The target was a bacterial acetyl transferase.

Target sequence: MKEKIVLIGGGGHCHSVIDVIEQENRYEIIGIVDTKENIGKKILDYKIIACDDDLETIFLSCKNALITVGQIESNKIRVKIYNKLKKIGFNLPVIISPLAYVSKHSFIEEGTIIMHHALVNANAKIGKNCIINTKALIEHDCIVEDNCHISTASVINGGVRVKENSFLGSNATSKQSIEIDGFIKAGSLAK

Starting binder sequence: SEDEYDLRMMRMLEEEVDALFDRIMAAPGDSPEAQAALAEIRAKARIYYRHRRRLDRRRRARGE

This is the structural model for those sequences.
């Protein structure tokens, strides 16, 4: 029997995450939490079943949660939800696409999702509540701190540290062995 | 005991809430059935947490 999981946020990122969870096939998605106005709306084969004020109520039936609110310019909403879920006592599992390659020598902390075709190489360490998005490459010995979004097809070269609350835009590439702190524009080279 | 009573009530309410969430999952999205089930869940959760607070209060008084 698969354990139940609830998803927090019904935007476009939620669609992609649903596909990863279905492919991983470890959890049964019971529904999505969004704003009160959106209760009843359909998200793929699932529904928005409740709002944020219902999280303690949901916890009585479902102990696992994943944040599916995206992050582009600000992670403030993701961090706020993360703290609320932890305070209630939800388990925030690591979700990994079976289409991703994640080295057995890497370390990934709770609430992080690894999307399709991402690569997490040896001795990489990824913090809590991160999004390692579709086709992102995290090279050997990288440290990605908490609450980061490494966006679609971006490349973090060897030995890079990405500071907490950072965002790397789609197709951004870093030089090796640097520290990245903040917002990196899509398609750019971080040096 | 008072602890055993609260724990029994909490277990019963968890089961009822779980069954009501199953009804929401099966119902059409914004149906009256789903809305009624959600309202019932909220009411039962309020009762659950009342029992939980009573239990916690007694345990703290005993140094647990």
């Amino acid at each position: 029997m698969k354990e139940k999981i609830v998803l927090i946020g019904g935007g476009g990122h939620c669609h992609s995450v649903i596909d990863v969870i279905e492919q991983e096939n470890r959890y049964e998605i019971i529904g999505i939490v969004d704003t009160k106005e959106n209760i009843g709306k359909k998200i793929l084969d699932y529904k928005i079943i409740a709002c944020d004020d219902d999280l303690e109520t949901i916890f009585l039936s479902c102990k696992n949660a994943l944040i599916t609110v995206g992050q582009i310019e600000s992670n403030k909403i993701r961090v706020k939800i993360y703290n609320k879920l932890k305070k209630i006592g939800f388990n925030l599992p690591v979700i990994i696409s079976p289409l991703a390659y994640v080295s057995k020598h890497s370390f990934i902390e709770e609430g992080t999702i690894i999307m399709h075709h991402a690569l997490v190489n040896a001795n990489a360490k990824i913090g809590k509540n991160c999004i390692i998005n579709t086709k992102a490459l995290i090279e050997h010995d990288c440290i990605v701190e908490d609450n980061c979004h490494i966006s679609t097809a971006s490349v973090i070269n060897g030995g890079v540290r990405v500071k907490e609350n950072s965002f790397l835009g789609s197709n951004a590439t870093s030089k090796q062995s640097i520290e990245i702190d903040g917002f990196i524009k899509a398609g750019s080279l971080a040096k | 005991s008072e602890d055993e009573y609260d724990l029994r009530m909490m277990r019963m309410l968890e089961e009822e809430v779980d069954a009501l969430f199953d009804r929401i999952m099966a119902a059409p999205g914004d149906s009256p059935e789903a809305q009624a089930a959600l309202a019932e869940i909220r009411a039962k959760a309020r009762i659950y947490y009342r029992h939980r607070r009573r239990l916690d209060r007694r345990r703290r008084a005993r140094g647990e």

All structures and binding changes were predicted by a computational model, not measured.

## Variant 1: D30Y

D30Y was flagged for a large predicted loss of affinity. In the binder's loop, D30 had only grazed target G40, whereas the tyrosine lay against both I39 and G40. Binder L38 meanwhile lost its contact with target I39. The bulky ring may have disturbed how the loop sat on the target, despite adding contact. The starting sequence remained the working design.

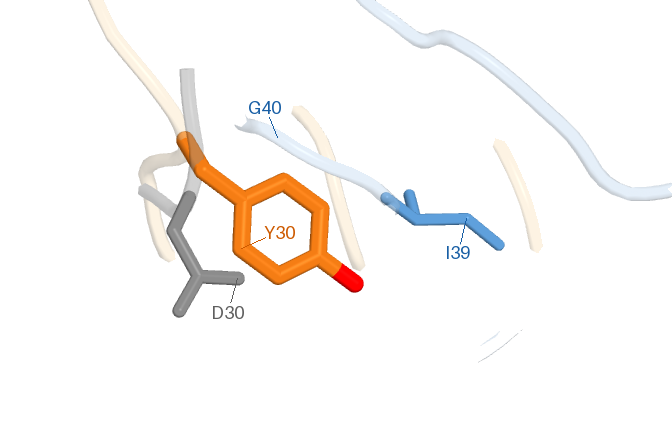
D30Y beside target I39 and G40, with the old side chain in gray, the new one in orange and target residues in blue. Only one of the repeated predictions is pictured each time, with dashes for its possible hydrogen bonds; the text counts only contacts that most of the models share.

## Variant 2: M25I

Relative to the working design, M25I raised the predicted affinity. Both side chains at this helix 1 position rested against target I30, so the contacts alone did not explain the gain. The branched, less flexible isoleucine may have fitted that hydrophobic spot at a lower cost in ordering. M25I was carried forward.

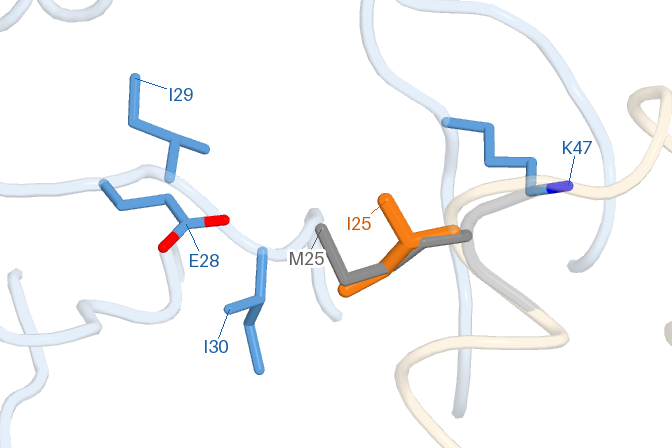
M25I with target E28, I29, I30 and K47.

## Variant 3: V17H+L38W

V17H+L38W was predicted to be strongly affinity-reducing. On helix 1, histidine kept the valine's contact with target L60, but placed a polar ring against an aliphatic side chain. On helix 2, tryptophan met target A50, D54 and T57 instead of I39.

Binder E14 and F21 gained contacts, but D18 lost its salt bridge to target K4, and binder I24 lost its hold on target K47 and I49. This suggested a shift of helix 1 that could not be assigned to either edit alone. Neither was kept.

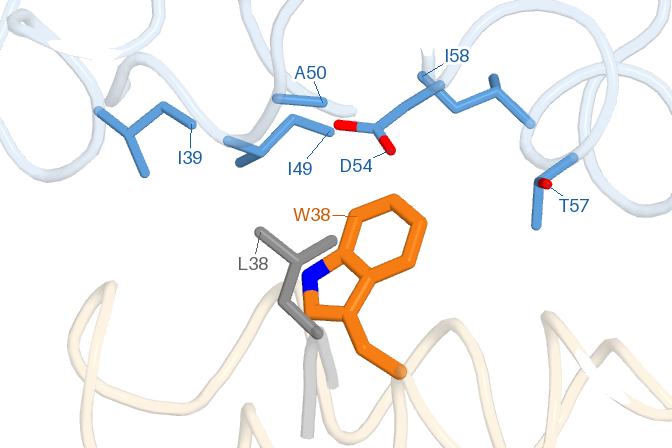
L38W with target I39, I49, A50, D54, T57 and I58.

## Variant 4: E14M+D18L

As a result of E14M+D18L, much of the predicted affinity was lost. Both edits replaced helix 1 acids with hydrophobic residues. E14 had only brushed target L60, while D18 had formed a salt bridge with target K4 and a hydrogen bond with S61. The variant could not be placed reliably on the target, so its contacts were unknown. Leucine can make neither of the aspartate's bonds, a plausible cause, although E14M may have contributed. The pair was dropped.

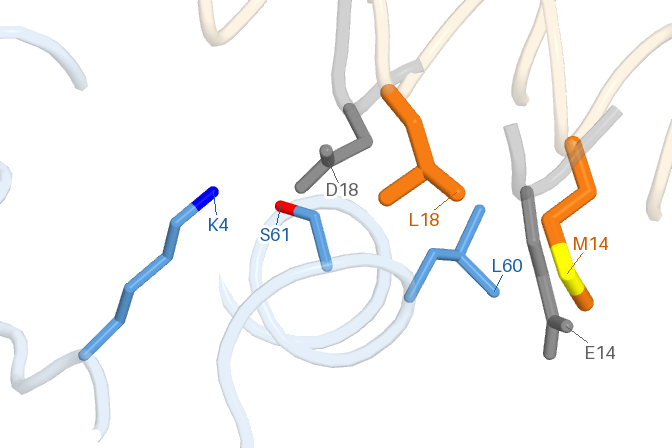
E14M+D18L with target K4, L60 and S61.

## Variant 5: F21D+D30P

F21D+D30P was flagged for a steep fall in computed affinity. F21, on helix 1, had nestled against target I49, I58 and S61, whereas aspartate offered only a hydrogen bond to S61. The loop proline made no lasting target contact. Binder E14 gained contacts, but the hydrogen bonds from D18 and I24 disappeared, as did L38's contact with target I39. Putting a charge where a ring had covered two isoleucines was probably costly, though the proline's effect was not separated. Neither edit was retained.

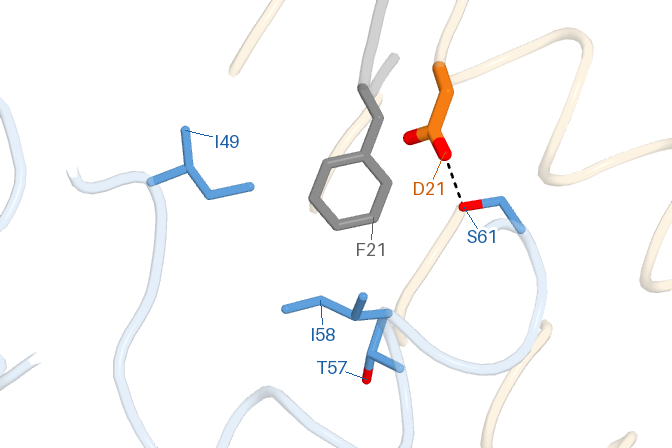
F21D with target I49, T57, I58 and S61.

## Variant 6: L38Y+Y49W

Compared with the working design, L38Y+Y49W lowered the predicted affinity. Both edits lay on helix 2. Y38 gave up target I39 and only skimmed I49. W49 preserved the tyrosine's packing and backbone hydrogen bond at target E56, but exchanged L60 for F59 and I88.

Binder E14 and A45 gained contacts, while F21 and I24 came away from target I49 and binder R42 lost its salt bridge to target D54. The larger rings may together have displaced the binder, and both edits were discarded.

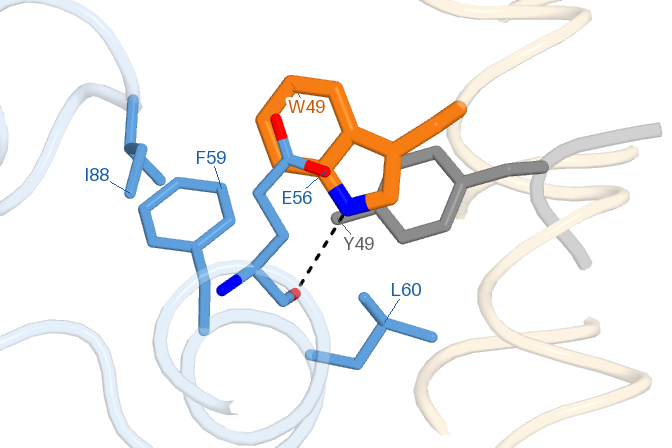
Y49W with target E56, F59, L60 and I88.

## Variant 7: I41M

I41M was modelled as roughly affinity-neutral. Methionine leaned on target T57 from helix 2, as isoleucine had, and binder F21 added a contact with target I30. The longer, more flexible side chain apparently offered no advantage, and the working design kept I41.

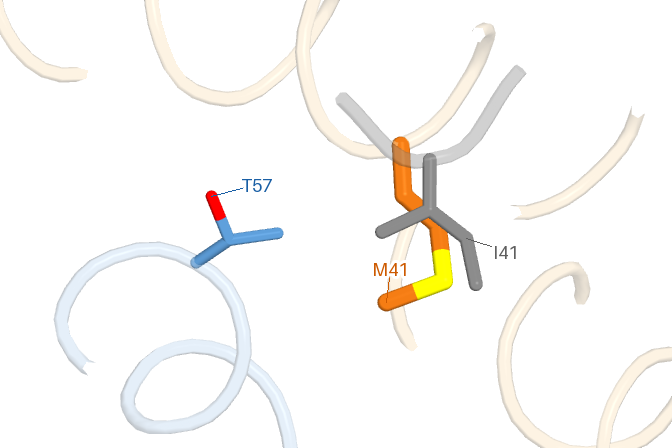
I41M beside target T57.

## Variant 8: A27L

With A27L, predicted affinity was neither appreciably gained nor lost. This loop position made a backbone hydrogen bond to target K47 before and after the edit, and binder I25 added another. An interaction through the backbone would explain why side-chain size mattered little. The edit was not adopted.

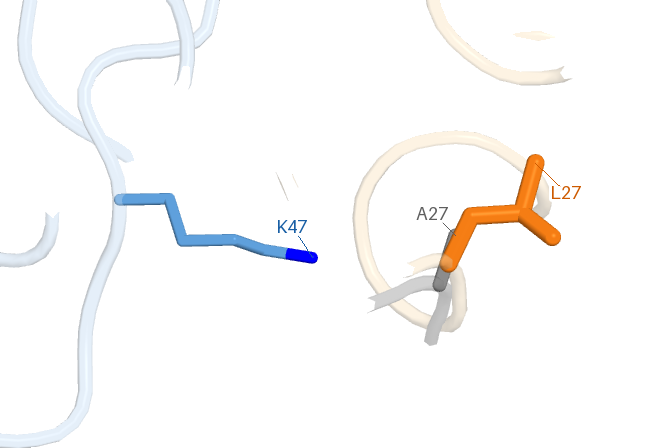
A27L beside target K47.

## Variant 9: I24V+G29S

I24V+G29S was flagged for a large drop in expected affinity. On helix 1, valine kept the backbone hydrogen bond to target K47 but no longer reached I49. In the loop, glycine had lightly touched target G40 and K47, while serine pressed against G40 and hydrogen-bonded to its backbone. Binder L38 also left target I39. Lost hydrophobic packing, reduced loop flexibility or both may have outweighed the new bond. The working design was unchanged.

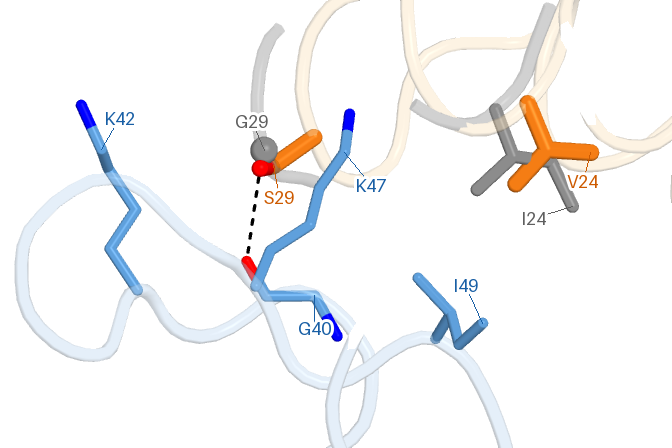
I24V+G29S with target G40, K42, K47 and I49.

## Variant 10: L38Y+Y49R

Against the working design, L38Y+Y49R sharply lowered the modelled affinity. Y38 traded target I39 for packing on I49 and a hydrogen bond to its backbone. Binder R49 made no stable contact, forfeiting the tyrosine's interactions with target E56 and L60. Binder A45 also lost target T57, although binder I25 gained a backbone hydrogen bond.

Variant 6 shared L38Y and fared less badly, suggesting that binder position 49 was better served by an aromatic ring than by a flexible, charged side chain. Neither edit was kept.

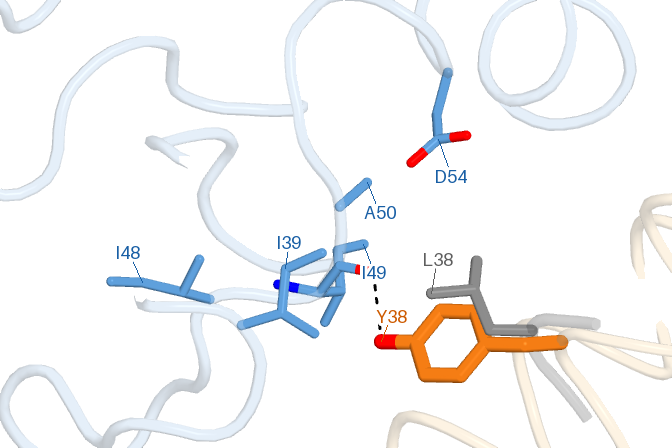
L38Y with target I39, I48, I49, A50 and D54.

## Variant 11: R42E

R42E was computed to be strongly affinity-reducing. The helix 2 arginine had formed a salt bridge with target D54, and with glutamate no dependable binding arrangement emerged. The likely reason was that reversing the charge turned attraction into repulsion. R42 stayed in the working design.

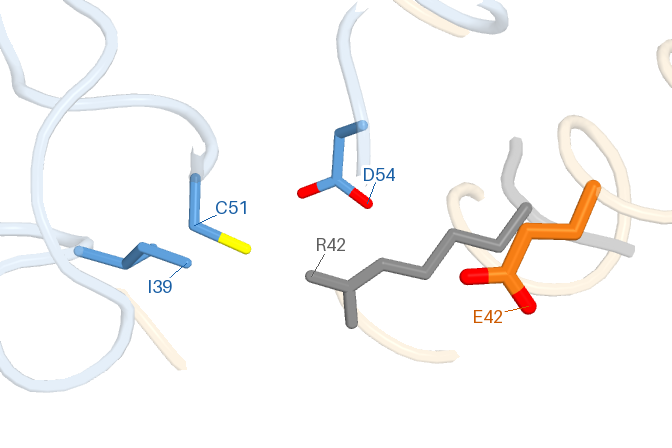
R42E with target I39, C51 and D54.

## Variant 12: D18N+Y48V

As a result of D18N+Y48V, predicted affinity fell steeply. Asparagine preserved the hydrogen bond to target S61 and packed against it but, being neutral, lost the salt bridge to K4. On helix 2, valine still touched target L60, though with a smaller side chain than tyrosine. Binder E14 gained target L60, and binder L38 lost target I39. As in variant 4, the result was consistent with a need for negative charge at position 18, but the second edit prevented a firm assignment. Both were dropped.

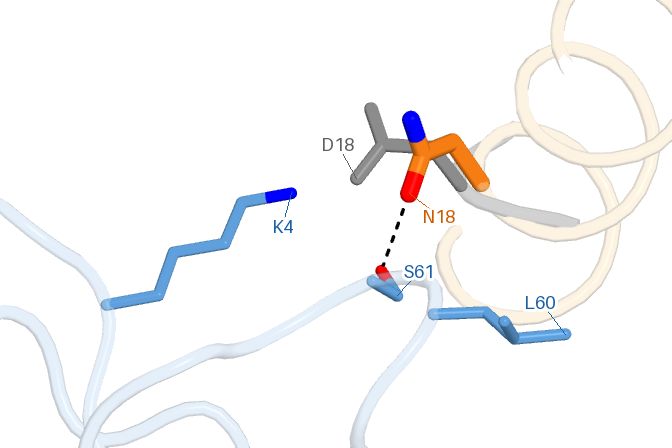
D18N with target K4, L60 and S61.

## Variant 13: L38F

L38F was flagged as making little difference to predicted affinity. Phenylalanine sat against target A50 and D54 instead of I39. Binder E14, G29 and D30 gained contacts with target K63, K47 and I39, respectively. The rearranged contacts appeared to be worth about as much as the old ones, and L38 was retained.

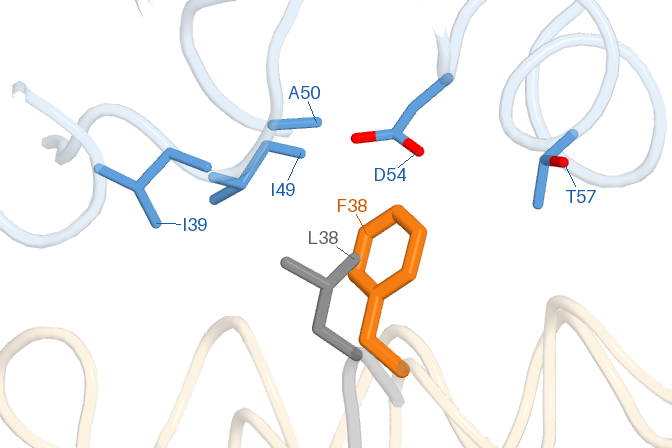
L38F with target I39, I49, A50, D54 and T57.

## Variant 14: D30N+A34S

Relative to the working design, D30N+A34S raised the predicted affinity. Where the loop aspartate had grazed target G40, asparagine settled against I39. On helix 2, serine lightly touched target K47, whereas alanine had lacked a steady partner. Binder G29 gained a backbone hydrogen bond to target K47.

Binder L38 again lost target I39, so that loss was not necessarily harmful. A small, neutral residue may have helped the loop approach the target, although neither edit was tested alone. Both were carried forward.

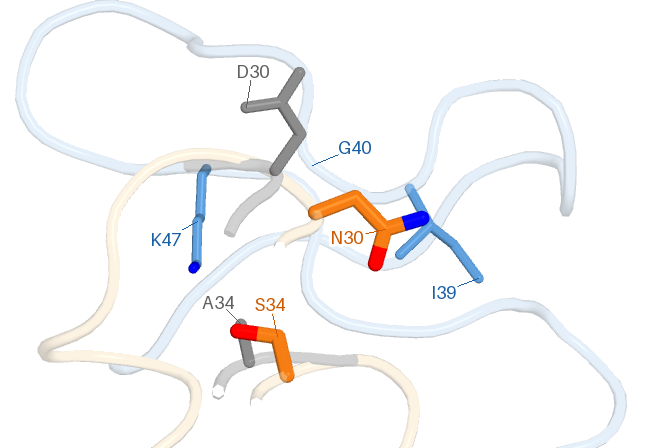
D30N+A34S with target I39, G40 and K47.

## Variant 15: I41A

I41A was predicted to be affinity-enhancing. Alanine scarcely reached target T57, against which isoleucine had packed, but binder D18 gained packing with target S61 and binder L38 with target A50. Since methionine here had changed little, removing bulk may have let the helices settle closer to the target. The edit was kept.

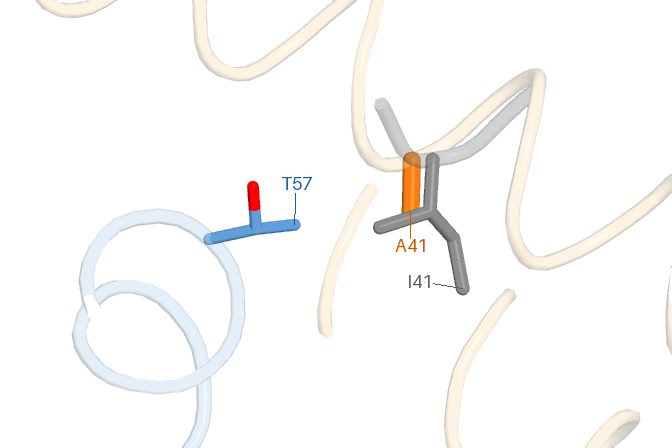
I41A beside target T57.

## Final design

The best design overall carried M25I+D30N+A34S+I41A. Its predicted binding was far better than that of the starting binder, and its interface was modelled with confidence.

Final binder sequence: SEDEYDLRMMRMLEEEVDALFDRIIAAPGNSPESQAALAEARAKARIYYRHRRRLDRRRRARGE

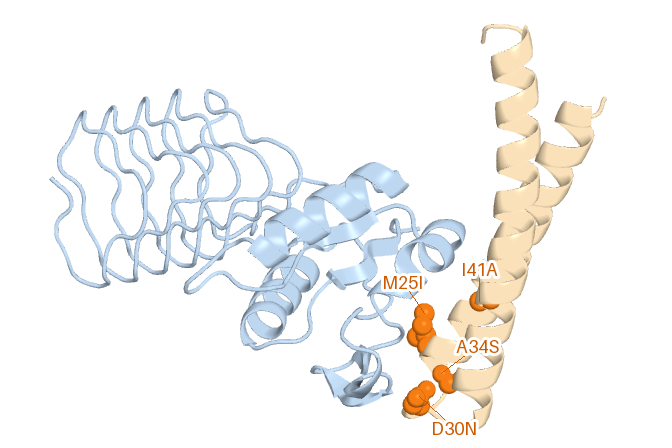
The final complex, with the target in pale blue, the binder in pale orange and the side chains changed by M25I+D30N+A34S+I41A as orange spheres.

The predictions favored a hydrophobic face on helix 1, with F21 against target I49 and I58, isoleucines at 24 and 25 against target I49 and I30, and V17 beside target L60. On helix 2, they favored tyrosines at 48 and 49 around target L60 and E56. Complementary charges flanked this packing, with binder R42 paired to target D54, and binder D18 and E14 to target K4 and K63. The preferred loop held target K47 through backbone hydrogen bonds, with glycine at 29 and asparagine at 30, accompanied by small helix 2 residues at 34 and 41.

The predictions argued most directly against an acid at binder position 42 and a tyrosine at 30. On the weaker evidence of paired edits, they also disfavored neutralizing D18, placing a charge at 21 or 49, shortening I24 or Y48, and introducing tryptophan or tyrosine at 38, where phenylalanine was tolerated.